Q: What surface of the target does the binder cover?

A: The nanobody covers strands and adjoining loops of RimM, a ribosome maturation factor from Gammaproteobacteria, where aromatic side chains lie among charged ones. All structures and binding effects here are computed, not measured.

Q: Here are the sequences, numbered sequentially rather than by an antibody scheme.

Target: MSMKGKETMSNEKIVVGKFGATYGIRGWLKVFSYTDNAESIFDYSPWYINQKGKWVEYKVESWKRHNKGMVAKLEDMDVREDAHLMTNFEIAIDPAVLPELSED

Starting binder, our first incumbent: QVQLQESGGGLVQAGGSLRLSCAASGSIFSILLMGWYRQAPGKQRELVAAITDGGNIYYANSVKGRFTISRDNAANTVYLQMNSLKPEDTAVYYCNVFALDSDDPFGSYWGQGTQVTVSS

Folding the sequences together gives this model.
Amino acid sequence: MSMKGKETMSNEKIVVGKFGATYGIRGWLKVFSYTDNAESIFDYSPWYINQKGKWVEYKVESWKRHNKGMVAKLEDMDVREDAHLMTNFEIAIDPAVLPELSED
Amino acid sequence: QVQLQESGGGLVQAGGSLRLSCAASGSIFSILLMGWYRQAPGKQRELVAAITDGGNIYYANSVKGRFTISRDNAANTVYLQMNSLKPEDTAVYYCNVFALDSDDPFGSYWGQGTQVTVSS
Repeated sequence: MSMKGKETMSNEKIVVGKFGATYGIRGWLKVFSYTDNAESIFDYSPWYINQKGKWVEYKVESWKRHNKGMVAKLEDMDVREDAHLMTNFEIAIDPAVLPELSED
Repeated sequence: QVQLQESGGGLVQAGGSLRLSCAASGSIFSILLMGWYRQAPGKQRELVAAITDGGNIYYANSVKGRFTISRDNAANTVYLQMNSLKPEDTAVYYCNVFALDSDDPFGSYWGQGTQVTVSS
């Protein structure tokens, strides 16, 4: 009897946004938010990015509004060359961090 | 400007099926997310299903295995195939789209809603 099939290490994630183009040369990226309040995406931590089939954890260092959108800088993402690798990747979170508005 | 045209709602017996469609038109550069919400009387609006342009799909637990979301990117259209319908699925269903358009680079757009009624 194999024990492998019962342990799902999968972390079901929910996509809440997407990275756009880099902004400047210091590692900032445009962020497209799918949350009801667009800024709420920054209240969720950590962010997960699917890179080559694996969810890789990232933490937002800072964010700000810019023009009609938002830009964010990930921790340890300090130069545009590294940030560019993140463009067009979807941003996901663990569903457990979503607020349950009910205090049932 | 992005406009949404919903169709496919109606009255159906429990156990039946319906297919909802929502076509997006207008000044569209790309559509990043398409999805369906529903709201029953006296309840909060809830996300039912969503599909990203990268192919990631979400279903609410209450509909997994019964509902299937798909999209036709050439037609900018999202579908919701609803099988094994229950009276608890009775609600107004809303299409929601997140898109980049040429005049406003990113926006969220909503349909007017289509009624789905499932009778016992």

The first mutant changes binder leucine 32 to phenylalanine, glycine 54 to leucine and leucine 100 to tyrosine. Leu32 rests against target Lys18, Phe32 and Tyr34, Gly54's backbone hydrogen-bonds to target Glu90, and Leu100 touches target Phe32. What happens?

A: The mutant is predicted to weaken binding greatly. No reliable pose emerges. All three residues grow, so crowding is plausible.

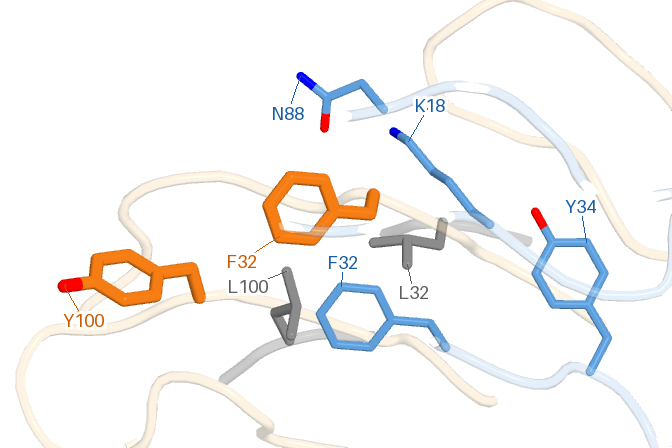
Leucine 32 to phenylalanine and leucine 100 to tyrosine near target Lys18, Phe32 and Tyr34, with old side chains gray, new ones orange and target residues blue. These views use one predicted model apiece and draw its polar contacts as dashes; the description keeps to bonds found in a majority of the models.

Q: What about asparagine 56 to serine and phenylalanine 98 to histidine? Asn56 touches target Val15 and hydrogen-bonds to Glu90; Phe98 lies against target Tyr34.

A: The predicted effect is strongly negative. The binder's placement becomes uncertain, leaving no contacts to explain why.

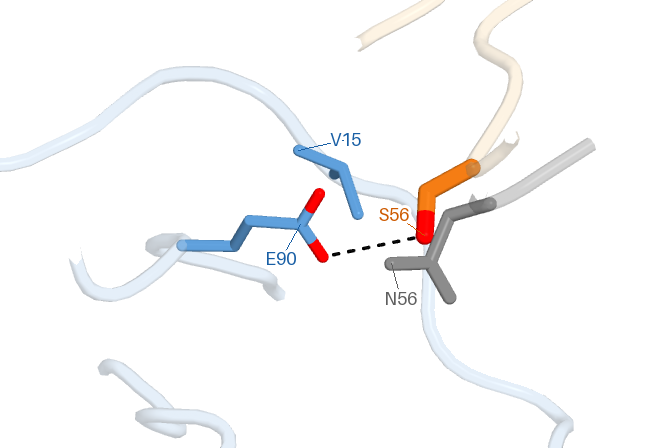
Asparagine 56 to serine beside target Val15 and Glu90.

Q: Suppose phenylalanine 98 to histidine comes with threonine 52 to serine and phenylalanine 106 to lysine? Thr52 meets target Val15 and hydrogen-bonds to Glu90; Phe106 covers target Phe32, Ser33 and Tyr34.

A: That is predicted to be very harmful, with no dependable pose. Lysine may bring an unpaired charge onto the aromatic patch.

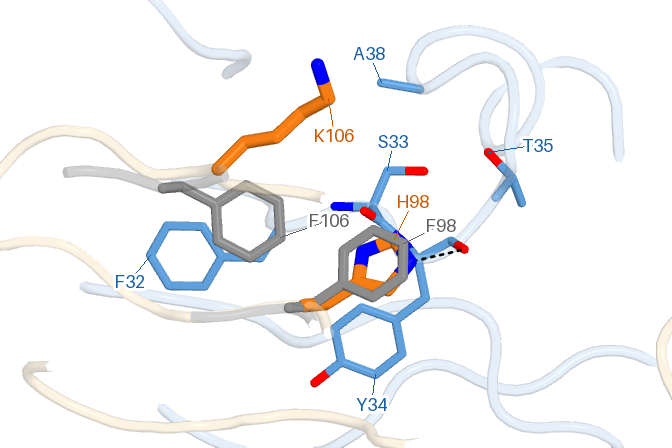
Phenylalanine 106 to lysine and phenylalanine 98 to histidine near target Phe32, Ser33 and Tyr34.

Q: And threonine 52 to glycine, aspartate 53 to asparagine and phenylalanine 106 to isoleucine? Asp53 forms a salt bridge with target Lys18, though it also sits near the like-charged Glu90.

A: These edits are predicted to weaken binding sharply. The pose is unresolved, but glycine has no hydroxyl for Glu90 and asparagine no charge for Lys18.

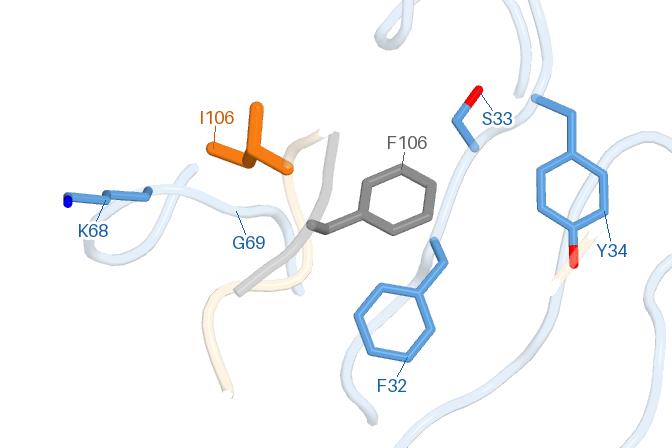
Phenylalanine 106 to isoleucine, overlaid on the earlier pose near target Phe32, Ser33 and Tyr34.

Q: How about leucine 33 to asparagine, glycine 54 to aspartate and tyrosine 58 to arginine? Leu33 touches target Tyr34, and Tyr58 target Ile14.

A: The predicted effect is heavily negative, without a trustworthy pose. The new aspartate could repel target Glu90, while the other edits make greasy contacts more polar.

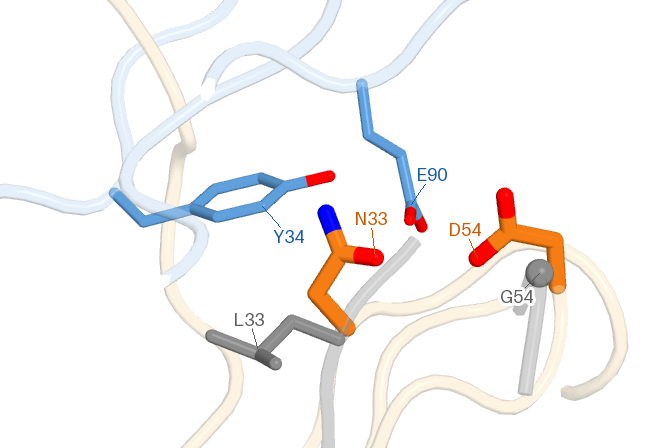
Leucine 33 to asparagine and glycine 54 to aspartate, overlaid on the earlier pose near target Tyr34 and Glu90.

Q: Next come asparagine 56 to serine, serine 102 to alanine and phenylalanine 106 to leucine. Of the old residues, only Ser102 lacks a steady contact.

A: This mutant is predicted to be very harmful. With no settled pose, the cause stays open.

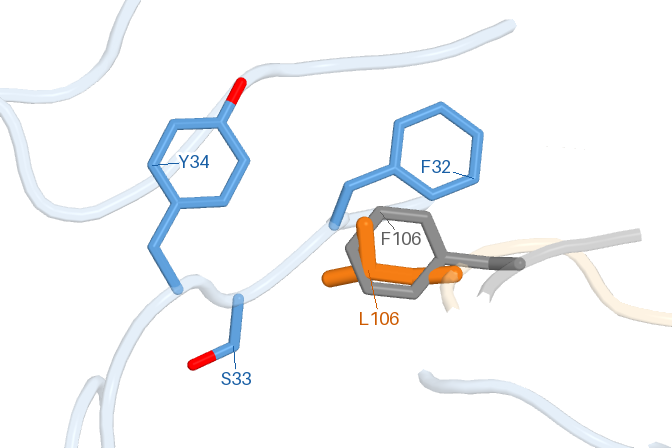
Phenylalanine 106 to leucine, overlaid on the earlier pose near target Phe32, Ser33 and Tyr34.

Q: What if asparagine 56 to serine and phenylalanine 98 to histidine join proline 105 to aspartate? Pro105 only grazes target Lys68.

A: The combination is predicted to strengthen binding and becomes the incumbent. The pose shifts, and binder Asp105 forms a salt bridge with Lys68. Ser56 still bonds to target Glu90, and His98 still touches Tyr34, though the contacts with Val15 and Gly54's bond to Glu90 disappear. Only Asp105 separates this from the second mutant, so it makes the difference here, probably through charge pairing.

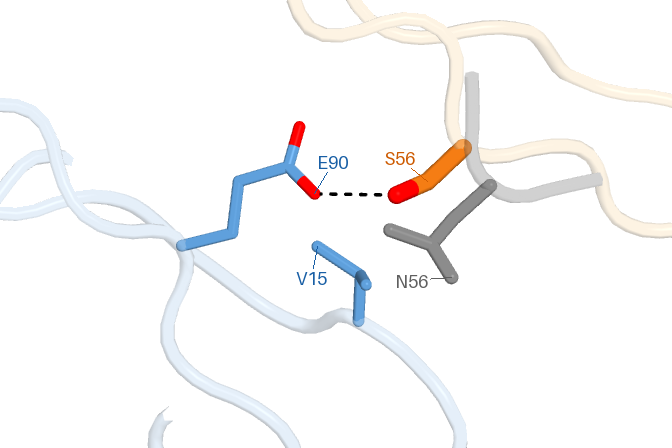
Asparagine 56 to serine beside target Val15 and Glu90.

Q: On that incumbent, what of leucine 33 to tyrosine and phenylalanine 106 to asparagine? Both old residues touch target Tyr34, and Phe106 also meets target Phe32.

A: The pair is predicted to be harmless but no improvement, so the incumbent stays. In a shifted pose, binder Tyr33 touches Tyr34 and Thr52 regains Val15. Asn106 contacts target Phe32 and hydrogen-bonds to the backbone of Ser33, perhaps compensating for the lost ring.

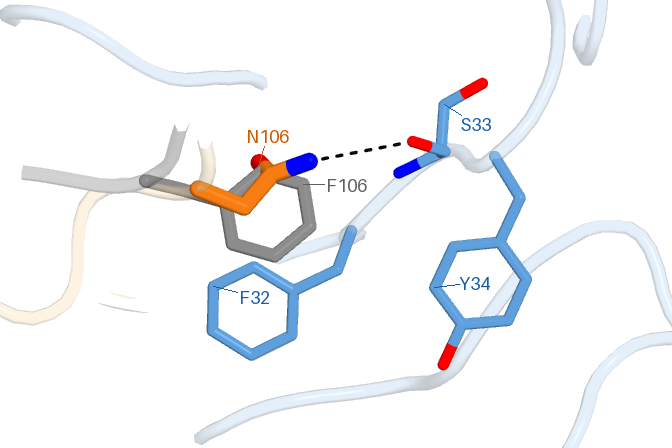
Phenylalanine 106 to asparagine near target Phe32, Ser33 and Tyr34.

Q: And leucine 100 to alanine, aspartate 105 to tryptophan and phenylalanine 106 to leucine? Leu100 leans on target Phe32, and Asp105 pairs with Lys68.

A: The predicted effect is negative. The binder shifts: Ala100 scarcely reaches target Phe32, though binder Asp104 now touches it and Leu106 retains both aromatic partners. Trp105 lies along target Asn67, Lys68 and Gly69, which may not repay the lost salt bridge.

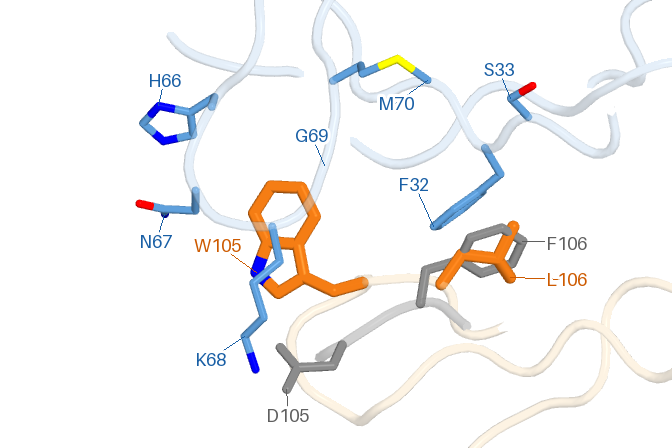
Phenylalanine 106 to leucine and aspartate 105 to tryptophan near target Phe32, Asn67, Lys68 and Gly69.

Q: At the same positions, how do leucine 100 to arginine, aspartate 105 to threonine and phenylalanine 106 to tryptophan fare?

A: They are predicted to weaken binding severely, and no clear pose forms. Removing an acid and adding a base may suit this lysine-bearing surface poorly.

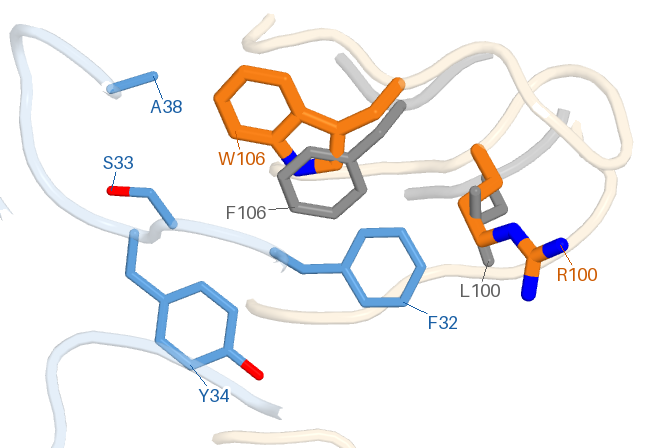
Phenylalanine 106 to tryptophan and leucine 100 to arginine near target Phe32, Ser33 and Tyr34.

Q: What if leucine 100 to arginine and aspartate 105 to threonine accompany leucine 32 to phenylalanine instead? Leu32 still contacts target Lys18, Phe32 and Tyr34.

A: That is predicted to be very harmful. The binder docks differently: its Phe32 meets target Thr35, Ser40, Tyr44 and Ile93, Arg100 pairs with target Asp43, and Thr105 has no steady partner. The original fit seems disrupted.

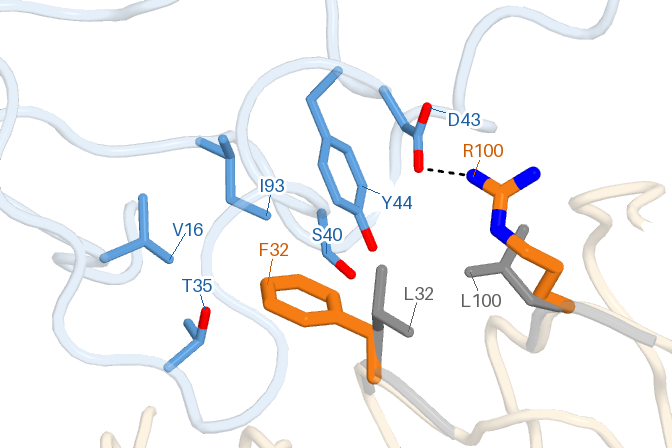
Leucine 32 to phenylalanine and leucine 100 to arginine, with the old binder superimposed, near target Thr35, Asp43, Tyr44 and Ile93.

Q: Consider aspartate 105 to glutamate and phenylalanine 106 to aspartate, at the contacts with target Lys68 and the aromatic patch.

A: The predicted effect is strongly negative, with the pose undetermined. Glutamate preserves the charge, so its extra length, or the cost of burying Asp106, may be responsible.

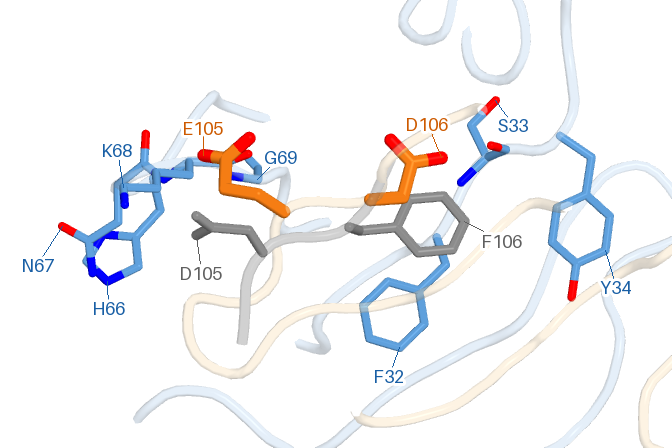
Phenylalanine 106 to aspartate and aspartate 105 to glutamate, overlaid on the earlier pose near target Phe32, Tyr34 and Lys68.

Q: What about leucine 33 to arginine and serine 108 to alanine? Leu33 touches target Tyr34; Ser108 has no steady partner.

A: This mutant is predicted to be helpful and becomes the incumbent. Binder Arg33 lies against Tyr34, as arginine often does with aromatic rings, while Ala108 makes no lasting contact. The pose shifts, binder Arg45 gains a salt bridge with target Asp36, and Thr52 recovers Val15. These contacts may explain the gain, but neither edit is isolated.

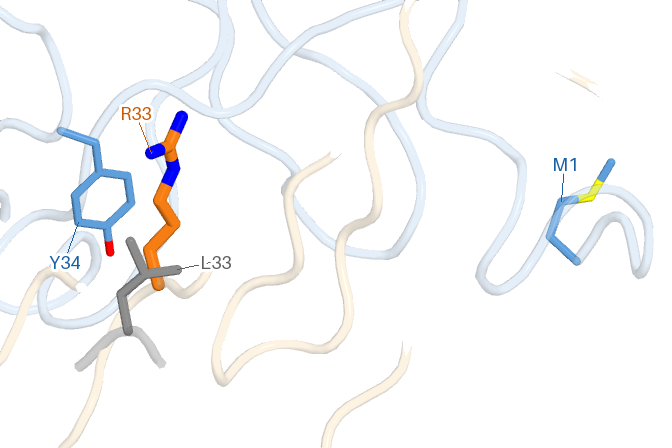
Leucine 33 to arginine near target Met1 and Tyr34.

Q: From there, what of leucine 32 to glycine and histidine 98 to phenylalanine? Leu32 has its original partners; His98 now both touches target Tyr34 and hydrogen-bonds to its backbone.

A: These are predicted to weaken binding. Gly32 only brushes Tyr34, Phe98 touches it without the hydrogen bond, and binder Phe106 loses target Ser33. A new backbone bond from binder Asp103 to Lys68 apparently cannot compensate.

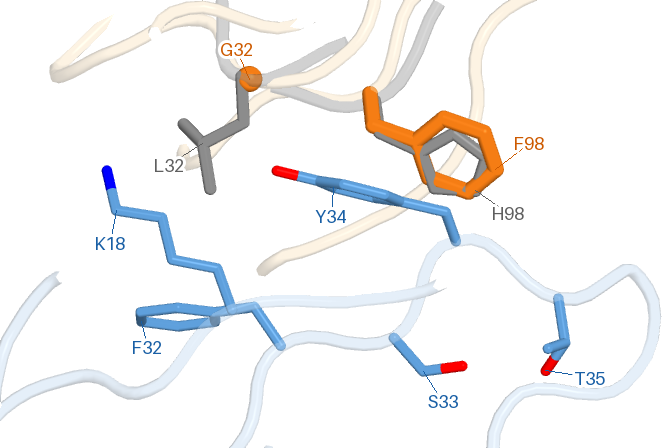
Histidine 98 to phenylalanine and leucine 32 to glycine near target Lys18, Phe32 and Tyr34.

Q: And leucine 32 to phenylalanine, leucine 100 to threonine and aspartate 105 to proline? Both leucines touch target Phe32, and Asp105 pairs with Lys68.

A: The predicted effect is severely negative. No credible pose results; proline cannot form the salt bridge, and the altered leucine positions may fit poorly.

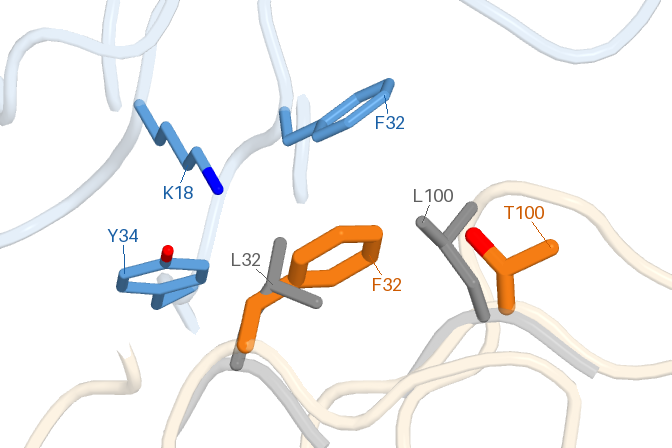
Leucine 32 to phenylalanine and leucine 100 to threonine near target Lys18, Phe32 and Tyr34.

Q: How about arginine 33 to histidine and histidine 98 to tyrosine, both at target Tyr34?

A: They are predicted to be very harmful. The pose shifts, yet both still touch Tyr34 and Tyr98 retains the backbone hydrogen bond, so the contacts do not explain it.

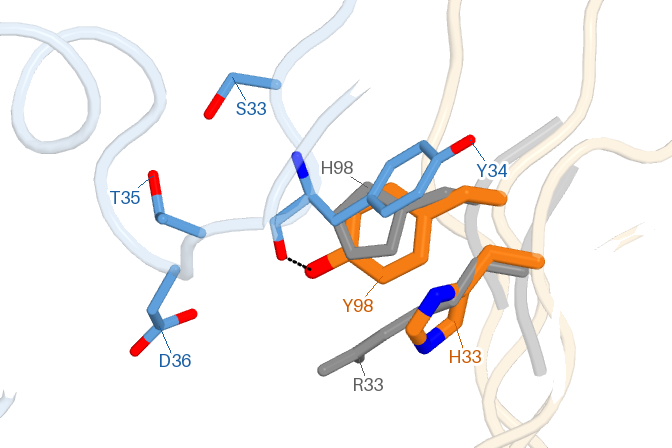
Histidine 98 to tyrosine and arginine 33 to histidine near target Ser33, Tyr34 and Asp36.

Q: What of leucine 32 to isoleucine and tyrosine 59 to phenylalanine? Leu32 spans target Lys18, Phe32 and Tyr34; Tyr59 has no steady contact.

A: The pair is predicted to weaken binding greatly. Ile32 reaches only Tyr34, Phe59 stays unengaged, and binder Thr52 loses Val15. Isoleucine's earlier branching may spoil the fit, although the other edit could contribute.

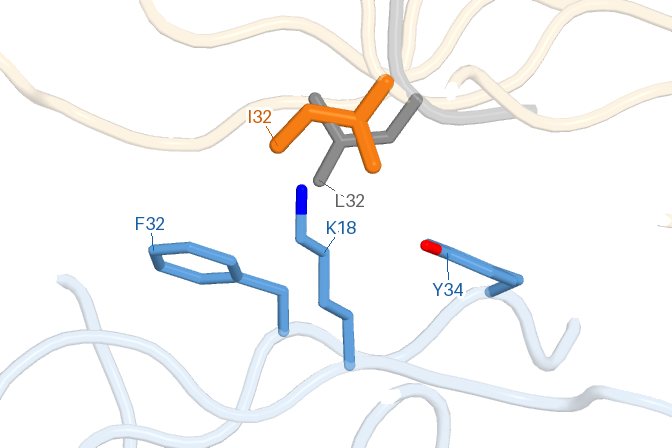
Leucine 32 to isoleucine near target Lys18, Phe32 and Tyr34.

Q: And aspartate 53 to tyrosine, isoleucine 57 to leucine and phenylalanine 106 to serine? Asp53 pairs with target Lys18, Ile57 has no steady partner, and Phe106 covers target Phe32, Ser33 and Tyr34.

A: The predicted effect is strongly negative, without a reliable pose. Losing both a charge pair and a broad packing surface is a plausible cause.

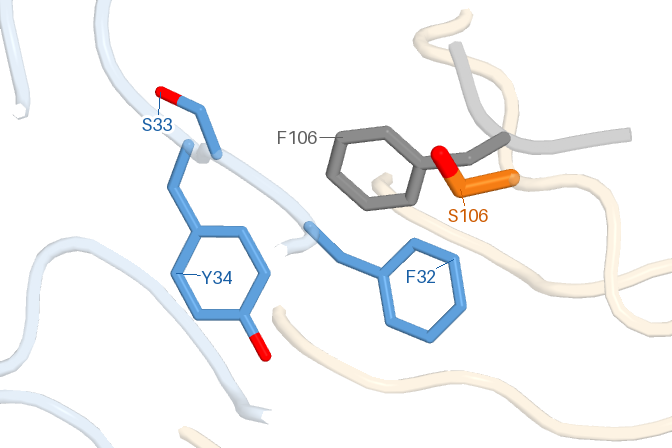
Phenylalanine 106 to serine near target Phe32, Ser33 and Tyr34.

Q: Which design is best overall?

A: The one carrying Arg33, Ser56, His98, Asp105 and Ala108. It is predicted to bind far more strongly than the start, with a confidently modelled interface.

Its sequence: QVQLQESGGGLVQAGGSLRLSCAASGSIFSILRMGWYRQAPGKQRELVAAITDGGSIYYANSVKGRFTISRDNAANTVYLQMNSLKPEDTAVYYCNVHALDSDDDFGAYWGQGTQVTVSS

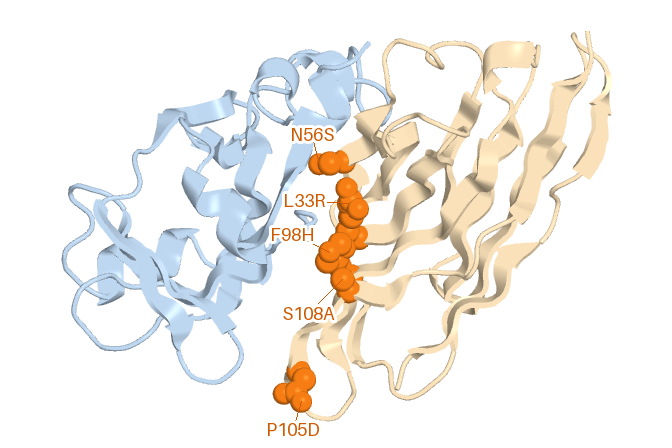
The final complex, with the target pale blue, the binder pale orange and changed side chains as orange spheres.

Q: What does this target want from a binder?

A: The predictions favor covering target Phe32 and Tyr34 with binder Leu32, Arg33, Leu100 and Phe106, with His98 bonding to Tyr34's backbone. Position 106 also tolerates asparagine, at least alongside binder Tyr33.

Around that patch they favor complementary charges: binder Asp105 for target Lys68, the best-supported edit, Asp53 for Lys18, and Arg45 for Asp36. The small hydroxyl side chains of binder Thr52 and Ser56 serve target Glu90 and Val15, while binder Tyr58 covers Ile14.

They disfavor removing those binder aspartates, replacing the leucines at 32 or 100, enlarging Gly54, or putting a charge at 106. Those edits all came in combinations, so each warning is an inference.